# Designing a minibinder against an Lrp/AsnC family regulator

A phenylalanine at the start of a helix sits in the middle of our target site, with a largely hydrophobic surface of helix, strand and loop around it. The target is an Lrp/AsnC family transcriptional regulator from Eubacteriales, possibly just one domain of it.

Target sequence: MEELLHILEKNARLPVEDIAAMMDKTPVEVAAMMDEAVEKGYIRGYEALVDWERAGVNLVEASIELHVSPRKSRGFDEIASVIASFDEVDSVLLMSGGYDLQVTIKGRSFQEIALFVAKRLSPLDDVLSTATSFVLRTYKRGGRMYQNEEADDRECTVL

Starting binder: SIREAIEILKDILEKLFELLLELVKEQEKSGGKDKKLNKAIDIVDDLMQIVVEIIRILEDIENQ

This is the structural model for those sequences.
């Protein structure tokens, strides 16, 4: 099972026959393992890793750092669930560092991000502060290189 | 240096977003009906896009 999950994490579009050959199993066995992985929730879903910048679509991506005050009867899970319920939100992570939650969001403009922060995050009773940072460039995501710049042909780095 | 210019632009981007947040809060109070405020918000958004473009250009220069 672990071997299958590693293979799928790198390329979930491989034909079952190819995966079976890689694992030295039959295609029927691999198909059953894939069904089990989804049924048991080992696989939460499938998505394409889209390079929107290369596709010519202007998207603003933001990382929002939250300080939250968990009330006695509400802990971090409750506030995180509320934030995760918003369709604009790509991820919500509980962090061990100098802030509590990391929230990632995409919008068509900086105004959309500002509106989300002002209307949906800041009014939440348990949100003490927000700090928003913008992704200026994506180098690597999901194990994939996004900046495929060729090596400088001026290999002779003459000093 | 180009690196120092990039750091200045990152700070400018942060301050522009703080400004944008305050203007959006004012827009909510007016129910989106203040045309001059809406125009100011659009201009700040355009400025932030320009700042990001400049940073990307300077990063490309550093990587040459």
């Amino acid at each position: 099972m672990e071997e299958l999950l590693h293979i799928l994490e790198k390329n979930a579009r491989l034909p079952v026959e190819d995966i079976a050959a890689m694992m030295d199993k039959t295609p029927v066995e691999v198909a059953a393992m894939m069904d089990e992985a989804v049924e048991k929730g080992y696989i939460r879903g499938y998505e394409a890793l889209v390079d929107w910048e290369r596709a010519g679509v202007n998207l603003v991506e933001a990382s929002i750092e939250l300080h939250v005050s968990p009330r006695k009867s509400r802990g971090f899970d409750e506030i995180a669930s509320v934030i995760a319920s918003f369709d604009e939100v790509d991820s919500v992570l509980l962090m061990s560092g100098g802030y509590d939650l990391q929230v990632t969001i995409k919008g068509r403009s900086f105004q959309e991000i500002a509106l989300f922060v002002a209307k949906r995050l800041s009014p939440l009773d348990d949100v003490l502060s927000t700090a928003t940072s913008f992704v200026l460039r994506t180098y690597k995501r999901g194990g994939r290189m996004y900046q495929n710049e060729e090596a400088d042909d001026r290999e002779c780095t003459v000093l | 240096s180009i690196r120092e210019a990039i750091e200045i632009l990152k700070d400018i981007l942060e301050k522009l977003f703080e400004l944008l947040l305050e203007l959006v809060k004012e827009q909510e109070k007016s129910g989106g009906k203040d045309k001059k405020l809406n125009k100011a918000i659009d201009i700040v958004d355009d400025l932030m896009q320009i700042v990001v473009e400049i940073i990307r250009i300077l990063e490309d220069i550093e990587n040459q």

The binder has 64 residues in two helices, which flank that phenylalanine, the target's F110. Each variant mutates the best design so far, called the baseline, and is compared with it. All structures and outcomes here are computed predictions, and none is a laboratory measurement.

## 1. L13M + Q49F

Problem: What do a methionine in the binder's first helix and a phenylalanine in its second do?

Solution: Predicted affinity is about the same, so the baseline stays. Binder residue 13 trades the target's F134 for F110. F49 keeps touching target F110 and adds N58, V60 and S109, but the binder's D42 loses its hydrogen bond to target Q111. Gains and losses may cancel.

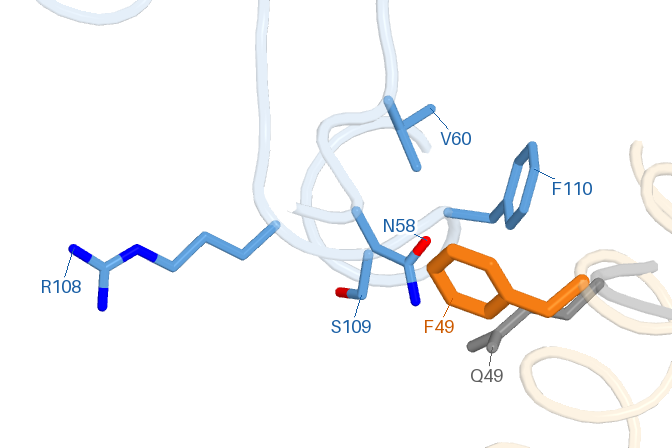
Q49F near target V60, S109 and F110, with the old side chain gray, the new one orange and target residues blue. The close-ups each come from a single predicted structure, whose polar contacts are dashed; some don't hold up in repeat predictions, and the text doesn't count them.

## 2. D45I + R56Y

Problem: What if two charged residues in the second helix become uncharged?

Solution: This is expected to hurt, and both are dropped. The binder's D45 hydrogen bonds to the backbone of target F110 and Q111, a good fit for an aspartate at a helix's start. Isoleucine cannot do this, which may explain the drop. Y56 keeps a hydrogen bond to the target's L136 backbone.

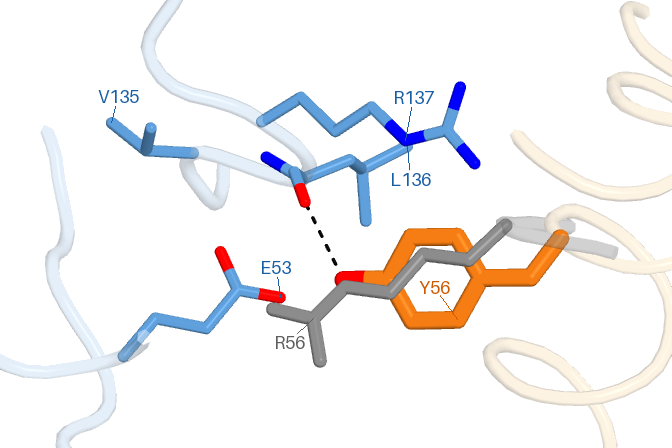
R56Y beside target E53, L136 and R137.

## 3. I2L + L21V

Problem: How do two swaps among aliphatic residues in the first helix fare?

Solution: Predicted affinity is higher, and both enter the baseline. Binder residue 2 has no steady target contact either way. V21 keeps target A114 and V117 and adds A118, while the binder's F17 gains V117 and its K25 gains A118. The smaller valine may let the helices settle closer.

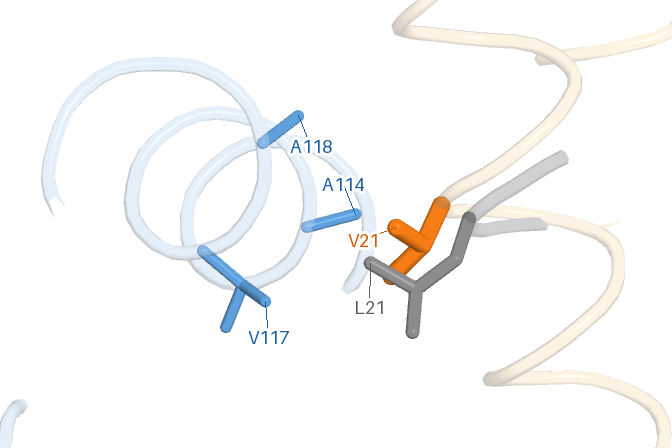
L21V against target A114, V117 and A118.

## 4. V52I + I55F

Problem: What happens with larger side chains facing the target's L136?

Solution: The variant is set aside with lower predicted affinity. Both binder positions still touch target L136, and I52 also reaches F110. The contacts do not explain the decline.

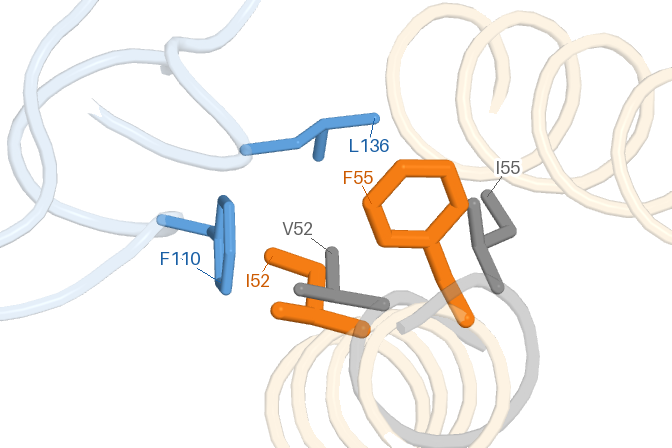
V52I and I55F near target F110 and L136.

## 5. E28F + I41V

Problem: What comes of an aromatic ring late in the first helix and a smaller residue early in the second?

Solution: Little changes in the prediction, and the baseline holds. Binder residue 28 moves from the target's L115 to K119, while V41 rests against target Q111 as isoleucine does.

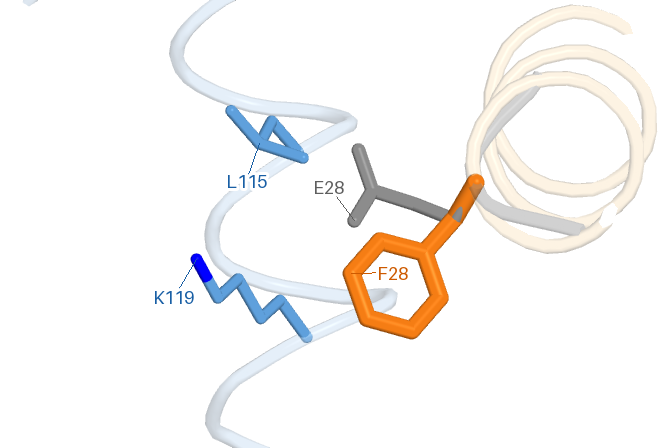
E28F beside target L115 and K119.

## 6. M48V + V52I

Problem: Can the second helix shift bulk from one turn to the next?

Solution: The pair is expected to hurt and is discarded. The binder's M48 spans target F110 and F134, whereas V48 reaches only F110. I52 picks up F134, but the binder's L13 loses it. Methionine's reach may matter, though V52I, shared with variant 4, is also a suspect.

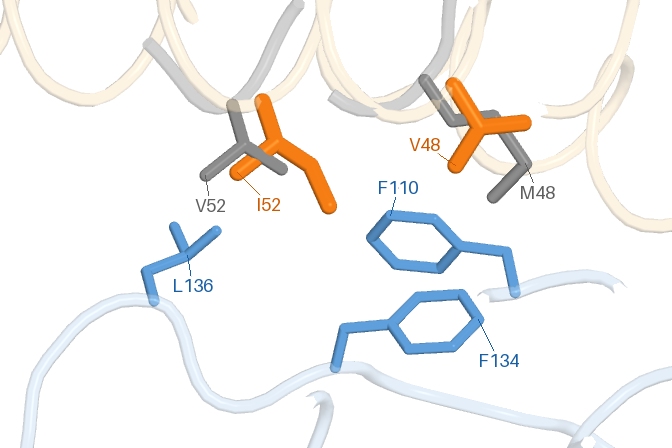
M48V and V52I against target F110, F134 and L136.

## 7. E28I + Q49Y

Problem: How do isoleucine and tyrosine compare with the polar residues at these positions?

Solution: They are expected to help, and both carry forward. Binder residue 28 goes from touching target L115 to lying against A118 and K119. Y49 keeps target F110, adds V60 and hydrogen bonds to the R108 backbone. Its hydroxyl offers something the phenylalanine of variant 1 lacks, although either mutation could be behind the gain.

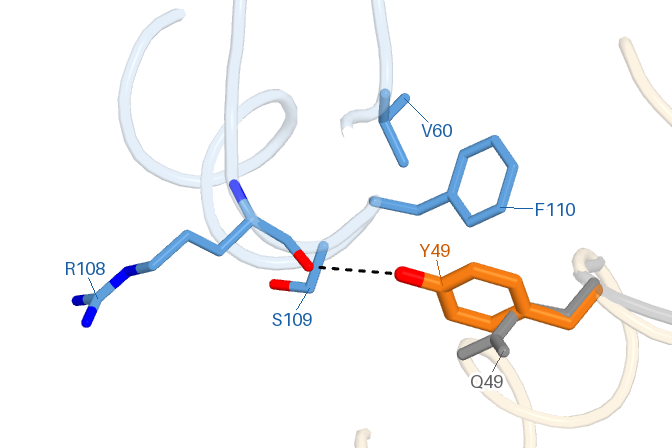
Q49Y among target V60, R108, S109 and F110.

## 8. I55T + R56M

Problem: What do threonine and methionine do late in the second helix?

Solution: Predicted affinity holds level, so neither is adopted. The binder's T55 only grazes target L136. M56 gives up arginine's salt bridge to target E53 and hydrogen bond to the L136 backbone, leaning on L136 and R137 instead. Those polar links appear replaceable.

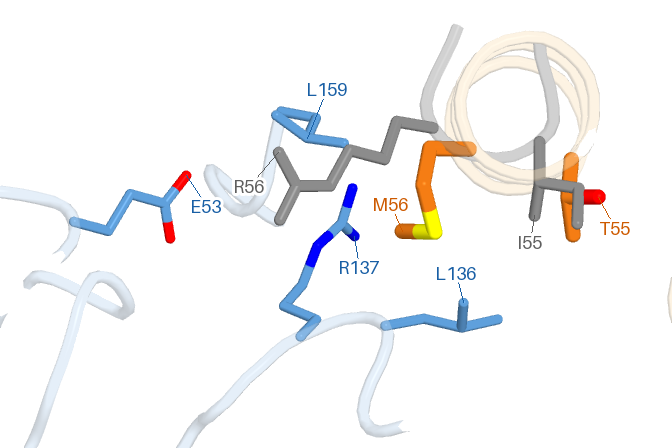
I55T and R56M near target E53, L136 and R137.

## 9. F17A + M48D

Problem: What follows when an alanine enters the first helix and an aspartate the second?

Solution: Predicted affinity is far lower, and the baseline stands. The binder's F17 bridges helix and strand, touching target I113, A114, V117, T132 and F134, while A17 retains only F134. D48 loses target F134 and puts a charge against F110. A cavity and a poorly solvated charge could both contribute.

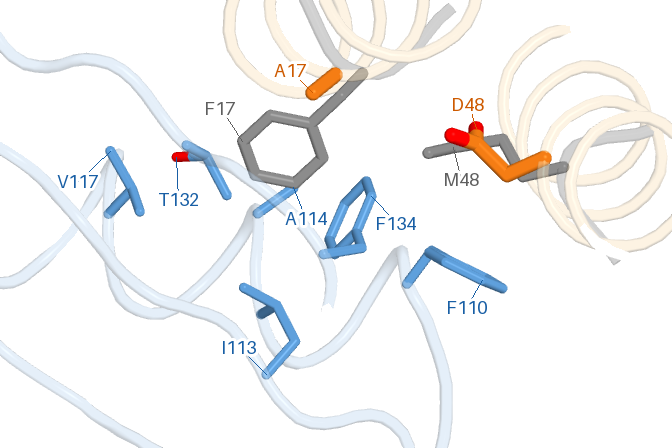
F17A and M48D facing target F110, I113, A114, V117, T132 and F134.

## 10. F17L + E59N

Problem: How about leucine at binder position 17, with asparagine near the C-terminus?

Solution: These are expected to hurt and are not kept. L17 holds target A114, T132 and F134 but loses I113 and V117. Binder residue 59 stays peripheral near target R137, so the missing ring is the likelier cause.

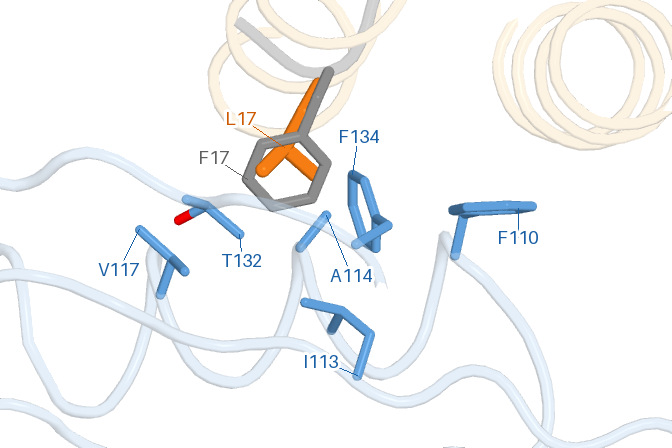
F17L near target I113, A114, V117, T132 and F134.

## 11. K25E + I41Y

Problem: What results from a charge reversal in the first helix and a tyrosine in the second?

Solution: Predicted affinity comes out lower, leaving the baseline in place. Binder residue 25 only brushes target A118 and S122, before and after. Y41 keeps touching target Q111 and even adds a hydrogen bond to its backbone, so the contacts offer no clear reason.

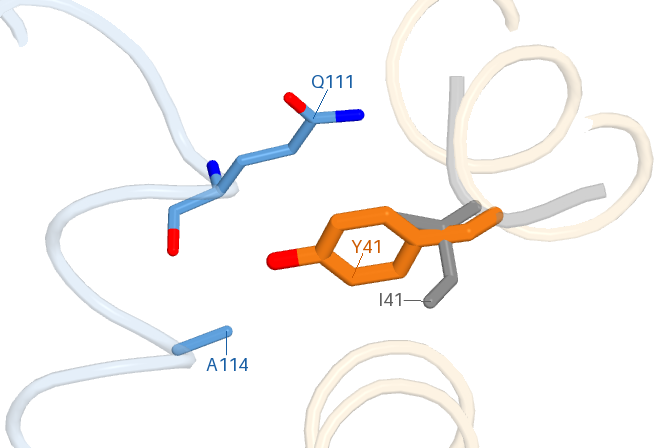
I41Y beside target Q111 and A114.

## 12. F17L + L20Q

Problem: What if leucine at binder position 17 comes with a glutamine one turn away?

Solution: This is expected to hurt badly, and both are dropped. L17 again loses target I113 and V117. The binder's L20 covers target F110, Q111 and A114, but Q20 keeps only A114, which the binder's V24 loses. The steeper fall than in variant 10 suggests that position 20 needs a hydrophobic side chain.

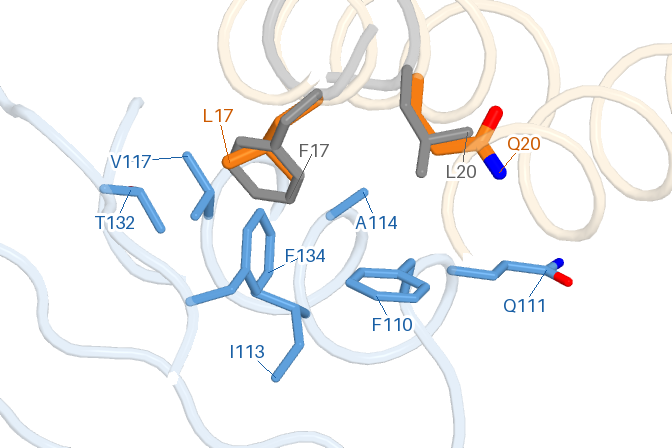
F17L and L20Q near target F110, Q111, I113, A114 and V117.

## 13. I50R + E59V

Problem: What happens when the second helix gains an arginine and loses a glutamate?

Solution: Predicted affinity is higher, making this the new baseline. Binder residue 50 has no steady target contact in either form. E59 just skims target R137, and V59 skims R137 and Y139. Such faint contacts do not account for the gain.

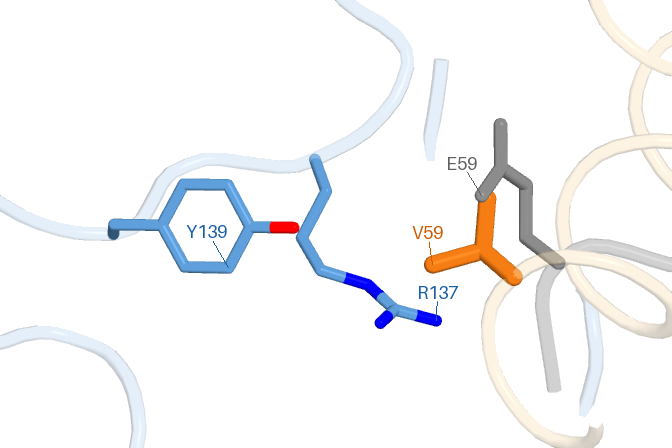
E59V near target R137 and Y139.

## 14. Y49K + R56E

Problem: How do lysine and glutamate fare at these two binder positions?

Solution: With lower predicted affinity, the variant is left behind. K49 keeps target F110 but loses V60 and the hydrogen bond to R108. E56 forfeits the salt bridge to target E53 and the hydrogen bond to L136. Since variant 8 tolerates losing those two links, the missing tyrosine or the new negative charge is more likely responsible.

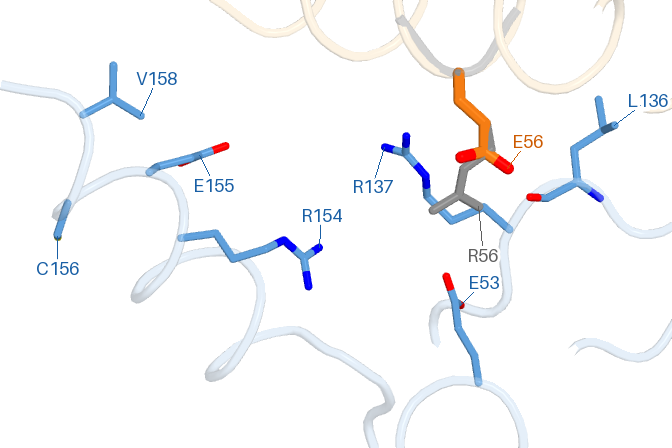
R56E near target E53, L136 and R137.

## 15. Q27D + D34S

Problem: What is the effect of polar swaps late in the first helix and in the connecting loop?

Solution: The prediction is essentially unchanged, and so is the baseline. Neither position steadily touches the target, before or after. The binder's V24 loses target A118, and its I28 loses L115 and A118, at no evident cost.

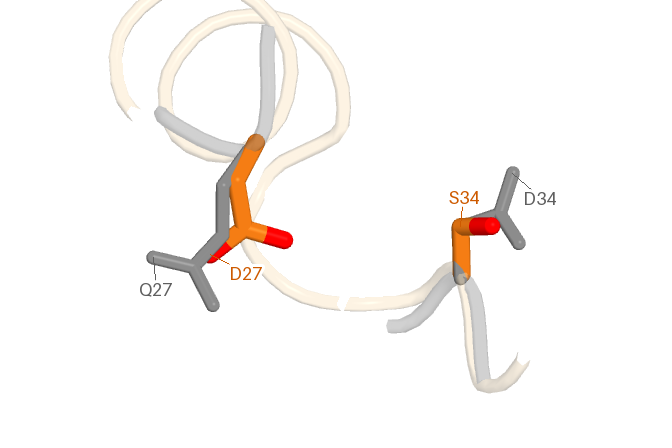
Q27D and D34S, with no target residue close enough to draw.

## 16. E53P + R56Y

Problem: What do proline and tyrosine do in the binder's second helix?

Solution: Predicted affinity is far lower, so neither is kept. Binder residue 53 has no steady target contact either way, but proline lacks a backbone NH and may disrupt the helix. Y56 keeps the hydrogen bond to target L136 and loses the salt bridge to target E53. Tyrosine, also present in variant 2, may share the blame.

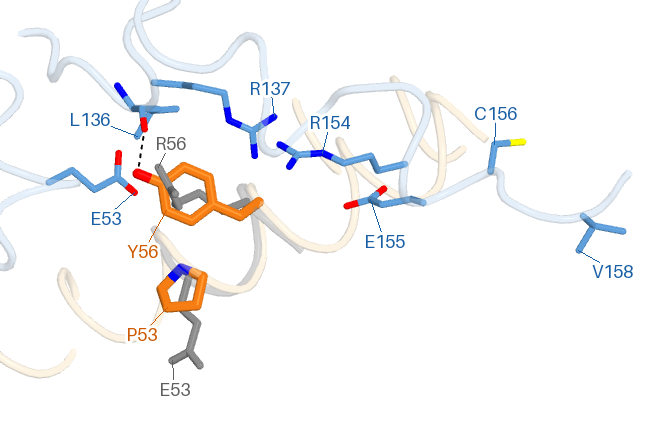
The binder's E53P and R56Y near target E53, L136 and R137.

## What this target wants

The best design is variant 13, carrying I2L + L21V + E28I + Q49Y + I50R + E59V. Its interface is confidently modelled, and its predicted affinity is far higher than the starting binder's.

Final binder: SLREAIEILKDILEKLFELLVELVKEQIKSGGKDKKLNKAIDIVDDLMYRVVEIIRILVDIENQ

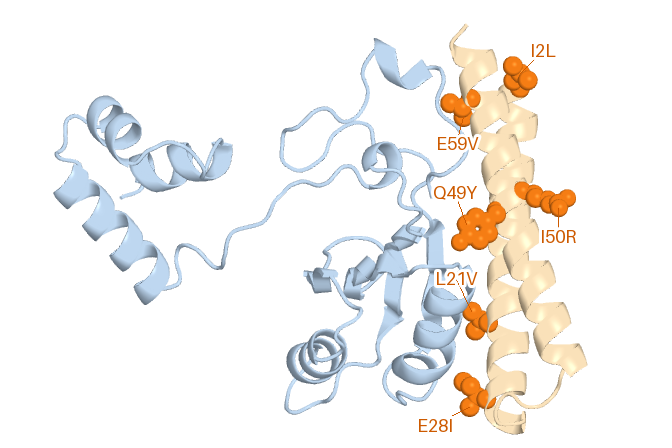
The final complex, with the target pale blue, the binder pale orange and side chains that differ from the start as orange spheres.

Mutations come in pairs here, so individual preferences remain inferences. On the binder's first helix, the predictions favor an aromatic F17 between the target's helix and strand, a hydrophobic L20 beside target F110, and compact aliphatic residues at 21 and 28 along target A114 to K119.

On the second helix, they favor D45 hydrogen bonding to the start of the target's helix, a long hydrophobic M48 across target F110 and F134, and Y49 reaching target V60 and the R108 backbone. Near target L136, modestly sized V52 and I55 suffice, and binder position 56 appears to accept arginine or methionine.

The predictions argue against shrinking binder residue 17, placing polar groups at 20 or 48, and adding bulk at 41, 52 or 55. Glutamate or tyrosine at 56 and proline within the helix also look best avoided.